The target is a bacterial polymer-forming cytoskeletal protein.

Target sequence: MQPSIGPESQKFSLFGKGSKIKGTFYLKGVTRLSSIVEGEIIMEDDEDLSIEREGEVKGLIKCFNLNIYGKLEGEIEARGKVTIYPSATFLGKINAQSISIHPGAQINMEGHTLL

Starting antibody Fv, with heavy (H:) and light (L:) chains each numbered sequentially: VH: EVQLVQSGAEVKKPGSSVKVSCKASGGTFGTYFTNWVRQAPGQGLEWMGGILANAGITNYAQKFQGRVTITADESTSTAYMELSSLRSEDTAVYFCARNDVSYKEIKIIWGQGTMVTVSS VL: QSVLTQPPSASGTPGLRVTISCSGSSSNIGRNFVNWYQHLPGTAPKLLIHSNNYRPSGVPDRFSGSKSGTSASLAISGLQSEDEADYYCAANDNKLWANVFGGGTKLTVL

A model of the two together, with the target as the first chain:
């Protein structure tokens, strides 16, 4: 009998396309959001958070690293790097250690890095 | 490995302007926020402002609003800080600094500093 | 005039522990991350602690950071003579929309 090698052997969170959820979410593990989220997303570890192309978030994100491919409206408080990719739309404020914006992103934002 | 290299020391008269450059080498430029910080003799560190070149975003500390202009040239990977209406209290070492994050490691890369002396 | 308040000086005995305080407000330390710097004359500042309590690689584990409410603290255990330096806290301030530094603490090792 061979051991199972599947998603359950890895720590991660996946919020699938087509879902709409509202609330405050305390998450661990690498997290990918393809859903519509209204509220607060709070990463309780230093794993990467990604808003995928189909994902939309309105509210507050607290995390280490954040990758934005989809839509975000609100505030970001990141201990690490926020990367805004060409497909992304961002409206709001960023407090982060580092901010990287790729050409093509649609942005209307205020941003600071913490020295 | 990114390095920030600043322009050389300057001696200026009160009422004039100074423009300090900060060239990034060994990496990308316009997608990273470049900050300006100064330290007057016997004083602490003081943030002046910063620029994110490819988004056209600048931020200025309120104390310097109206006297400081921060710009960038992406073709030369260089940020600039210009301080006008200089006073003797503007005598300081001026640093540029930028954040870099890799593999959950945070680095803040500082330029070597530029001494600006304002004397009559 | 610093937005964040630090004692202007501190002293400690080799081998013992010293703490350096940093007092702010709800618009800065109360909601934003705190960084700590060591600054030696003639050099650029060196990052000791980021994100309240994270230590970059290459920083000895005797340096630690903490945050409670609107205040932050840098602790140095096993104090050594080379720790004699200026120390600064830093945070973003959402009201001023700025990076703010503490006034600095000159640490003397006795």
């Amino acid at each position: 009998m061979q051991p199972s090698i599947g998603p359950e052997s890895q720590k991660f969170s996946l919020f699938g396309k087509g879902s709409k959820i509202k609330g405050t979410f305390y998450l661990k593990g690498v997290t990918r959001l393809s859903s519509i989220v209204e509220g607060e997303i709070i990463m309780e570890d230093d794993e990467d958070l990604s808003i995928e192309r189909e994902g939309e978030v309105k509210g507050l994100i607290k995390c280490f690293n954040l990758n934005i491919y989809g839509k975000l409206e609100g505030e970001i408080e990141a201990r690490g790097k926020v990367t805004i990719y060409p497909s992304a739309t961002f409206l709001g404020k960023i407090n982060a250690q580092s901010i990287s914006i790729h050409p093509g992103a649609q942005i209307n934002m205020e941003g600071h890095t913490l020295l | 490995e990114v390095q920030l290299v600043q322009s050389g020391a300057e001696v200026k008269k009160p009422g004039s302007s100074v423009k300090v450059s900060c060239k990034a080498s060994g990496g990308t430029f316009g997608t990273y926020f470049t900050n300006w910080v100064r330290q007057a003799p016997g004083q602490g560190l003081e943030w002046m402002g910063g620029i994110l070149a490819n988004a056209g975003i600048t931020n200025y500390a309120q104390k310097f609003q109206g006297r400081v202009t921060i710009t960038a040239d992406e073709s030369t990977s260089t940020a600039y800080m210009e301080l006008s209406s200089l006073r003797s209290e503007d005598t300081a070492v001026y640093f540029c600094a930028r954040n870099d994050v890799s593999y959950k490691e945070i680095k803040i890369i500082w330029g070597q500093g530029t001494m600006v002396t304002v004397s009559s | 005039q610093s937005v964040l308040t630090q004692p202007p000086s501190a002293s400690g005995t080799p081998g013992l522990r010293v703490t350096i305080s940093c007092s702010g407000s709800s618009s800065n330390i109360g909601r934003n991350f705190v960084n700590w710097y060591q600054h030696l004359p003639g050099t650029a500042p060196k990052l000791l602690i980021h994100s309240n309590n994270y230590r970059p690689s290459g920083v000895p584990d005797r340096f630690s950071g903490s945050k409670s409410g609107t205040s932050a603290s840098l602790a140095i255990s096993g104090l050594q003579s080379e720790d004699e330096a200026d120390y600064y806290c830093a945070a973003n301030d959402n009201k001023l929309w700025a990076n703010v530094f503490g006034g600095g603490t000159k640490l003397t090792v006795l």

Every complex here is a computed model, and every binding outcome is a prediction rather than a measurement.

## Step 1: H:Tyr32Leu and H:Ile57Phe

H:Tyr32, in CDR-H1, only grazes the target's Ser98 (target residues carry no prefix). H:Ile57, in CDR-H2, rests against Met109. In the double variant, predicted recognition of the target is poorer.

No reliable pose emerges, so the new contacts are unknown. Phenylalanine may be too bulky beside Met109, but either mutation could be responsible. The starting design remains the template, the best design so far on which each step builds.

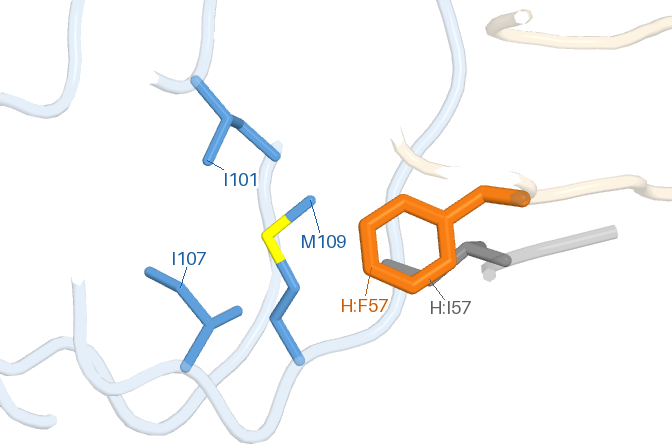
H:Ile57Phe near Ile101, Ile107 and Met109, with the old side chain gray, the new one orange and target residues blue. Only one of the repeated predictions is pictured each time, with dashes for its possible hydrogen bonds; the description keeps to bonds found in a majority of the models.

## Step 2: H:Asn99Asp and L:Arg31His

H:Asn99, in CDR-H3, lies against Gln97 and hydrogen-bonds to the backbone of Gln97 and Leu114. L:Arg31, in CDR-L1, forms salt bridges with Glu75 and Glu77. For this pair, predicted binding goes down sharply.

The model again finds no dependable pose. Aspartate lacks asparagine's hydrogen-bond donor, and histidine is shorter than arginine and mostly uncharged, so either loss could matter. Both mutations are dropped.

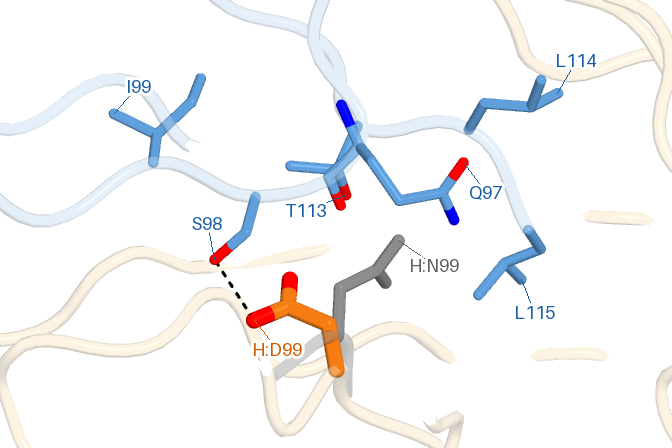
H:Asn99Asp with Gln97, Ser98, Ile99 and Thr113 to Leu115.

## Step 3: H:Asn99Pro and L:Asn32His

H:Asn99 still has its two backbone partners, while L:Asn32, in CDR-L1, hydrogen-bonds to Asn95. Together these mutations are expected to improve binding greatly.

H:Pro99 keeps only the packing on Gln97, and L:His32 leans on Glu77 and hydrogen-bonds to it. H:Tyr32 now meets Gln97, while H:Asn35 loses its bond to Thr113 and L:Arg31 its bridge to Glu77. The hydrogen bonds of H:Asn99 appear dispensable. A compact residue there, or a ring against Glu77, may allow a better fit, but the effects cannot be separated. This variant becomes the template.

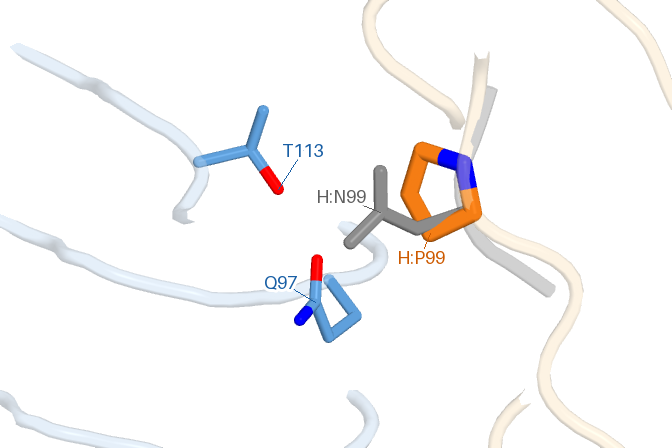
H:Asn99Pro near Gln97 and Thr113, with the old binder laid onto the new pose.

## Step 4: H:Phe33Tyr

H:Phe33, in CDR-H1, covers the strand segment Gly111, His112 and Thr113. With tyrosine here, the binder ends up binding far worse in the prediction.

The ring still touches His112 and Thr113 but leaves Gly111, and H:Asn59 loses its hydrogen bond to the Gly111 backbone. Glycine lets a flat ring approach closely, and the added hydroxyl probably spoils that fit. Phenylalanine stays.

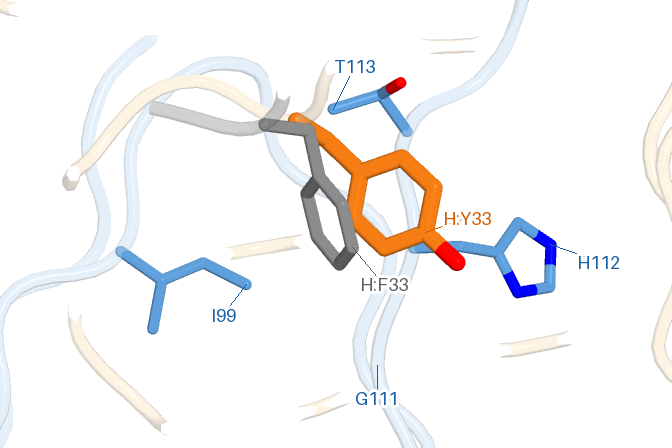
H:Phe33Tyr beside Ile99, Gly111, His112 and Thr113.

## Step 5: L:Asn52Asp

L:Asn52, in CDR-L2, has no lasting contact with the target. Once aspartate is in the sequence, predicted affinity is essentially unchanged.

Aspartate finds no steady partner either, so its charge is presumably too distant to matter. The template keeps asparagine.

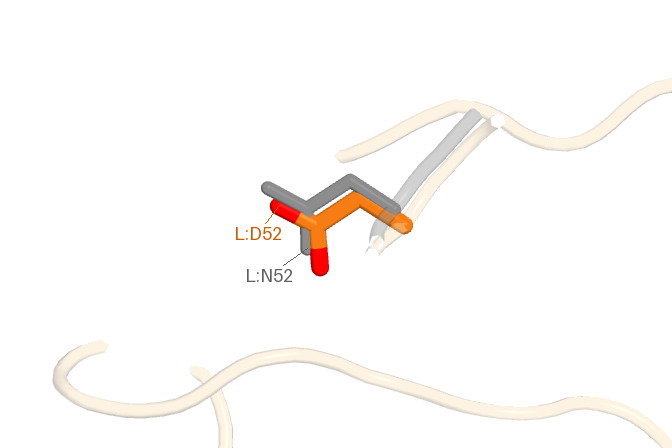
L:Asn52Asp, with no target residue near enough to draw.

## Step 6: L:His32Asn and L:Phe33Gly

Both CDR-L1 residues press on Glu77 and hydrogen-bond to it, L:Phe33 through its backbone. L:Phe33 also lies against Arg79. Given these mutations, the variant is expected to fall short of the template in binding.

L:Asn32 only brushes Glu77, and L:Gly33 only brushes Leu114. H:Asn54 gains a bond to the Ile99 backbone, but the contacts of H:Asn59 with Gly111, H:Lys104 with Glu47 and H:Ile106 with Phe64 disappear. Removing both rings seems to unsettle even the heavy chain's seating. Neither mutation is kept.

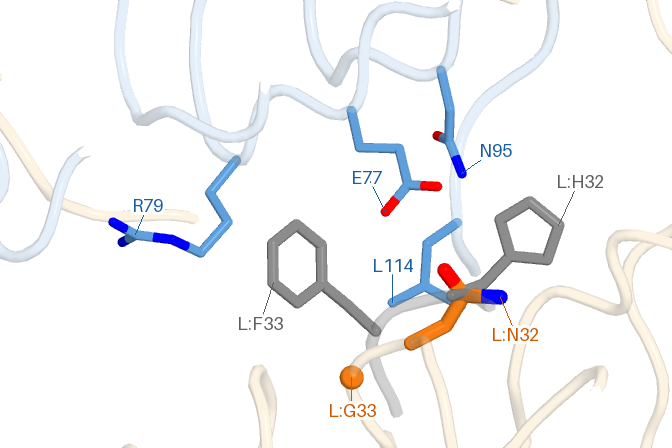
L:His32Asn and L:Phe33Gly with Glu77, Arg79, Asn95 and Leu114.

## Step 7: H:Asn35Ser and H:Glu105Trp

H:Asn35, in CDR-H1, touches the target's C-terminal Leu115. H:Glu105, in CDR-H3, scarcely reaches Phe64. In this variant, modeled recognition of the target is poorer.

Serine still touches Leu115, and tryptophan gains no real hold on Phe64. Elsewhere, H:Tyr32 parts from Gln97 and L:Trp97 from Lys93. The local contacts do not explain the decline, and the template stands.

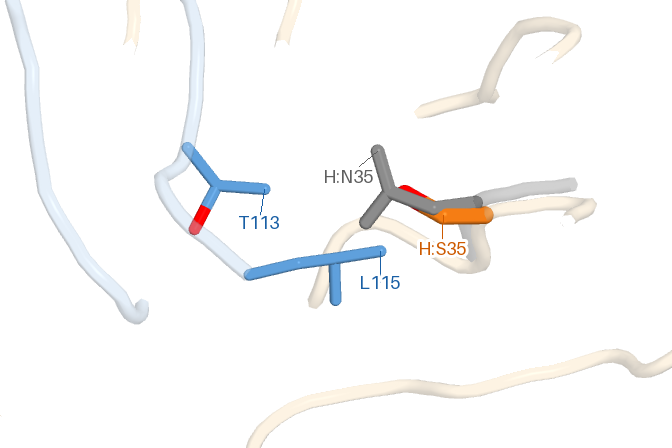
H:Asn35Ser next to Thr113 and Leu115.

## Step 8: H:Phe33Gln and L:Asn92Arg

H:Phe33 spans Gly111 to Thr113. L:Asn92, in CDR-L3, hydrogen-bonds to His112 and the Thr113 backbone and touches Leu114. With both replaced, predicted binding goes down.

Glutamine retains only Thr113. Arginine hydrogen-bonds to Asn95 and lies along Asn95 and His112, while L:Asn99 picks up a bond to His112. Losing the ring is a plausible cause, although arginine also gives up the old hydrogen bonds. Both mutations are discarded.

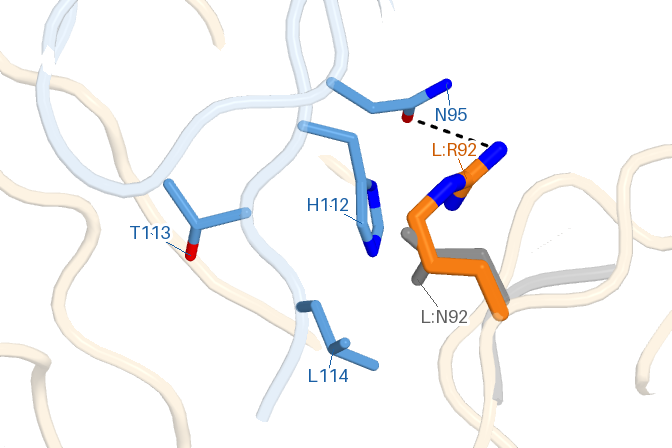
L:Asn92Arg among Asn95, His112, Thr113 and Leu114.

## Step 9: H:Pro99Leu and L:Arg31Ile

H:Pro99 sits against Gln97, and L:Arg31 pairs with Glu75. These mutations are expected to weaken binding severely.

There is no trustworthy pose to inspect. Leucine may crowd the space beside Gln97, and isoleucine cannot form a salt bridge. Step 2 changes the same two positions with a similar result, so we still cannot tell which matters more. The template is unchanged.

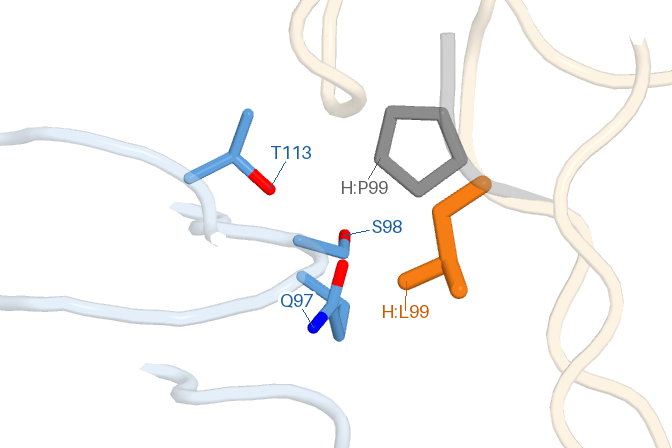
H:Pro99Leu near Gln97, Ser98 and Thr113.

## Step 10: H:Lys104Arg and L:Phe33Tyr

H:Lys104, in CDR-H3, bridges to Glu47, hydrogen-bonds to the Asp46 backbone and rests on Asp46 and Phe64. L:Phe33 contacts Glu77 and Arg79. After both swaps, the binder is predicted to bind about as well as before.

Arginine reproduces the lysine's contacts, suggesting that this acidic loop accepts either long cation. Tyrosine keeps Arg79, though not Glu77. Unlike H:Phe33, this ring appears to have room for a hydroxyl. Neither mutation is adopted.

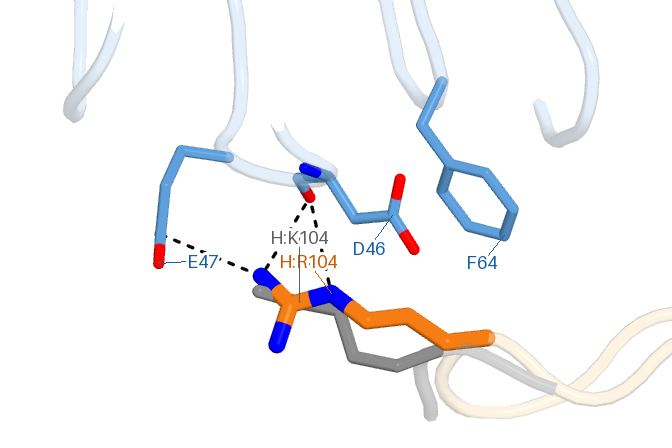
H:Lys104Arg with Asp46, Glu47 and Phe64.

## Step 11: L:His32Leu

L:His32 both packs against Glu77 and hydrogen-bonds to it. Once leucine takes its place, computed affinity is about the same.

Leucine keeps the packing without the bond, and L:Arg31 recovers its salt bridge to Glu77. Covering Glu77 may matter more than bonding to it, or the restored bridge may compensate. Histidine stays in the template.

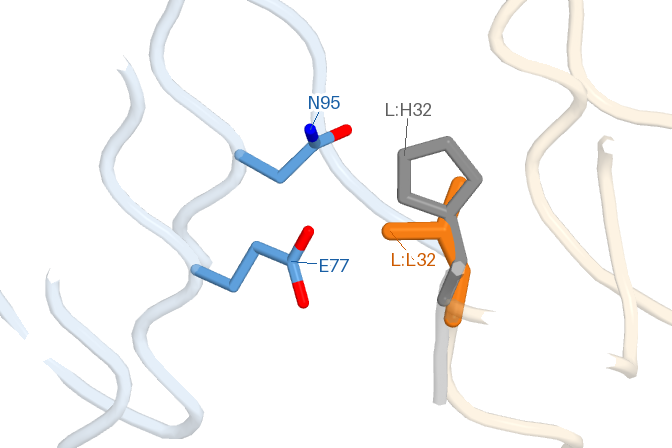
L:His32Leu near Glu77 and Asn95.

## Step 12: L:Asn99Thr

L:Asn99, in CDR-L3, hydrogen-bonds to the backbone of Thr113 and Leu115 and lies against Leu115. Given threonine here, the variant is expected to surpass the template in binding.

Threonine makes only glancing contact with His112, Thr113 and Leu115, and H:Tyr32 loses Gln97. The contacts therefore do not account for the gain, though a shorter side chain might accommodate the target's tail more easily. This variant is the new template.

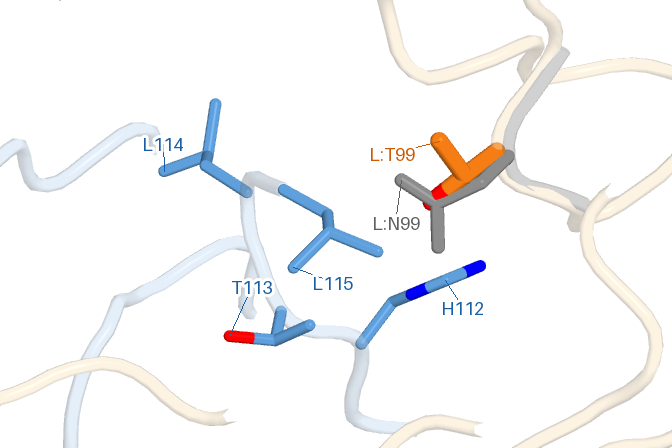
L:Asn99Thr alongside His112, Thr113, Leu114 and Leu115.

## Step 13: H:Phe33Asn

H:Phe33 still lies across Gly111, His112 and Thr113. In the asparagine variant, predicted recognition of the target is far poorer.

Asparagine touches and hydrogen-bonds to Thr113 but abandons the other two residues. L:Phe33 gains Ala78, while H:Thr31 loses Ile99. Tyrosine, glutamine and asparagine all forfeit Gly111, which suggests that this site needs a flat, wholly nonpolar ring. Phenylalanine is retained.

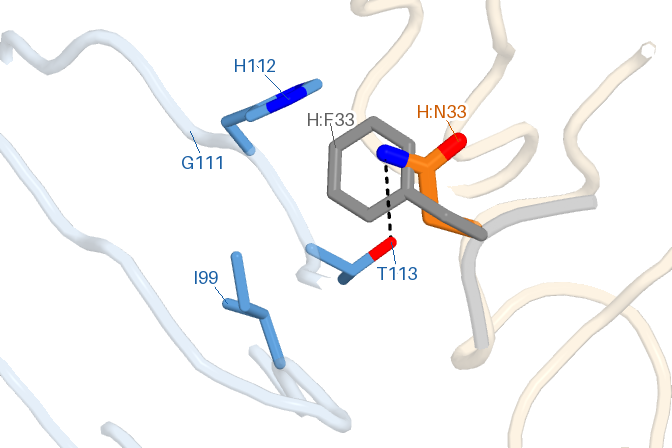
H:Phe33Asn with Ile99, Gly111, His112 and Thr113.

## Step 14: H:Pro99Gly and H:Ser102Glu

In CDR-H3, H:Pro99 rests on Gln97 and H:Ser102 skims Phe64. For this pair, predicted binding goes up.

Glycine hardly reaches Gln97, and glutamate has no steady partner. The new packing is in CDR-H1: H:Tyr32 on Gln97, H:Phe33 on Ile99 and H:Asn35 on Thr113. Removing the proline ring may let that loop settle closer, although glutamate could contribute indirectly. Both mutations are kept.

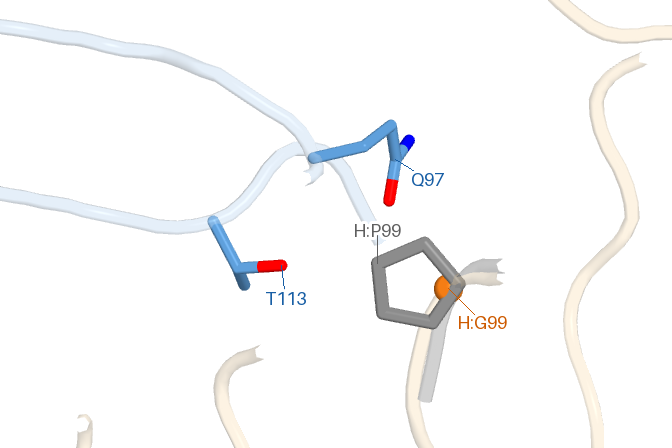
H:Pro99Gly near Gln97 and Thr113.

## What the target wants

The best design comes from step 14 and carries H:Asn99Gly, H:Ser102Glu, L:Asn32His and L:Asn99Thr. It is predicted to bind far better than the start, with a confidently modeled interface.

Its sequence: VH: EVQLVQSGAEVKKPGSSVKVSCKASGGTFGTYFTNWVRQAPGQGLEWMGGILANAGITNYAQKFQGRVTITADESTSTAYMELSSLRSEDTAVYFCARGDVEYKEIKIIWGQGTMVTVSS VL: QSVLTQPPSASGTPGLRVTISCSGSSSNIGRHFVNWYQHLPGTAPKLLIHSNNYRPSGVPDRFSGSKSGTSASLAISGLQSEDEADYYCAANDNKLWATVFGGGTKLTVL

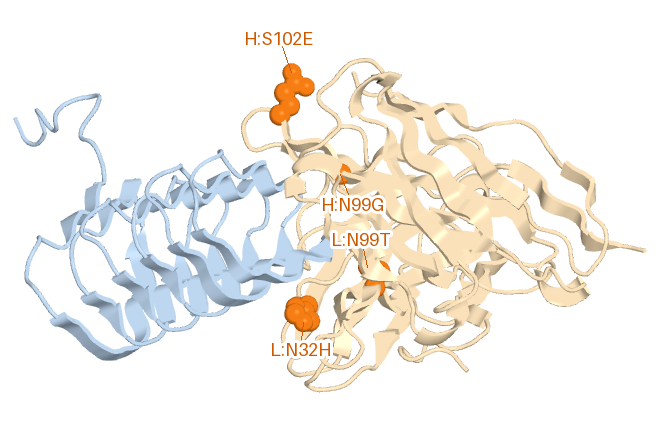
The whole final complex, with the target pale blue, the binder pale orange and side chains that differ from the start as orange spheres.

The predictions favor a close fit along the target's C-terminal strand and tail. The clearest preference is phenylalanine at H:33, over Ile99 and Gly111 to Thr113. Around it, H:Asn59, L:Asn92 and L:Thr99 hydrogen-bond to His112, and L:Trp97 covers Lys93, Asn95 and Glu110 to His112. L:Asn35 and L:Tyr37 hold the Leu115 backbone, while H:Thr31 pairs with the backbone of Ile99. Threonine is favored over asparagine at L:99, and a compact glycine or proline appears to suit H:99, though neither is tested alone.

At the acidic patches, the models favor long cations: lysine or arginine at H:104 for Glu47, and probably arginine at L:31 for Glu75. Histidine or leucine at L:32 covers Glu77, an aromatic ring at L:33 meets Arg79, and the nonpolar H:Val101 and H:Ile106 cover Phe64 and Gln97.

The predictions argue against polar groups at H:33, even a single hydroxyl, and against stripping both rings from CDR-L1. They also disfavor replacing L:Arg31 while placing aspartate or leucine at H:99.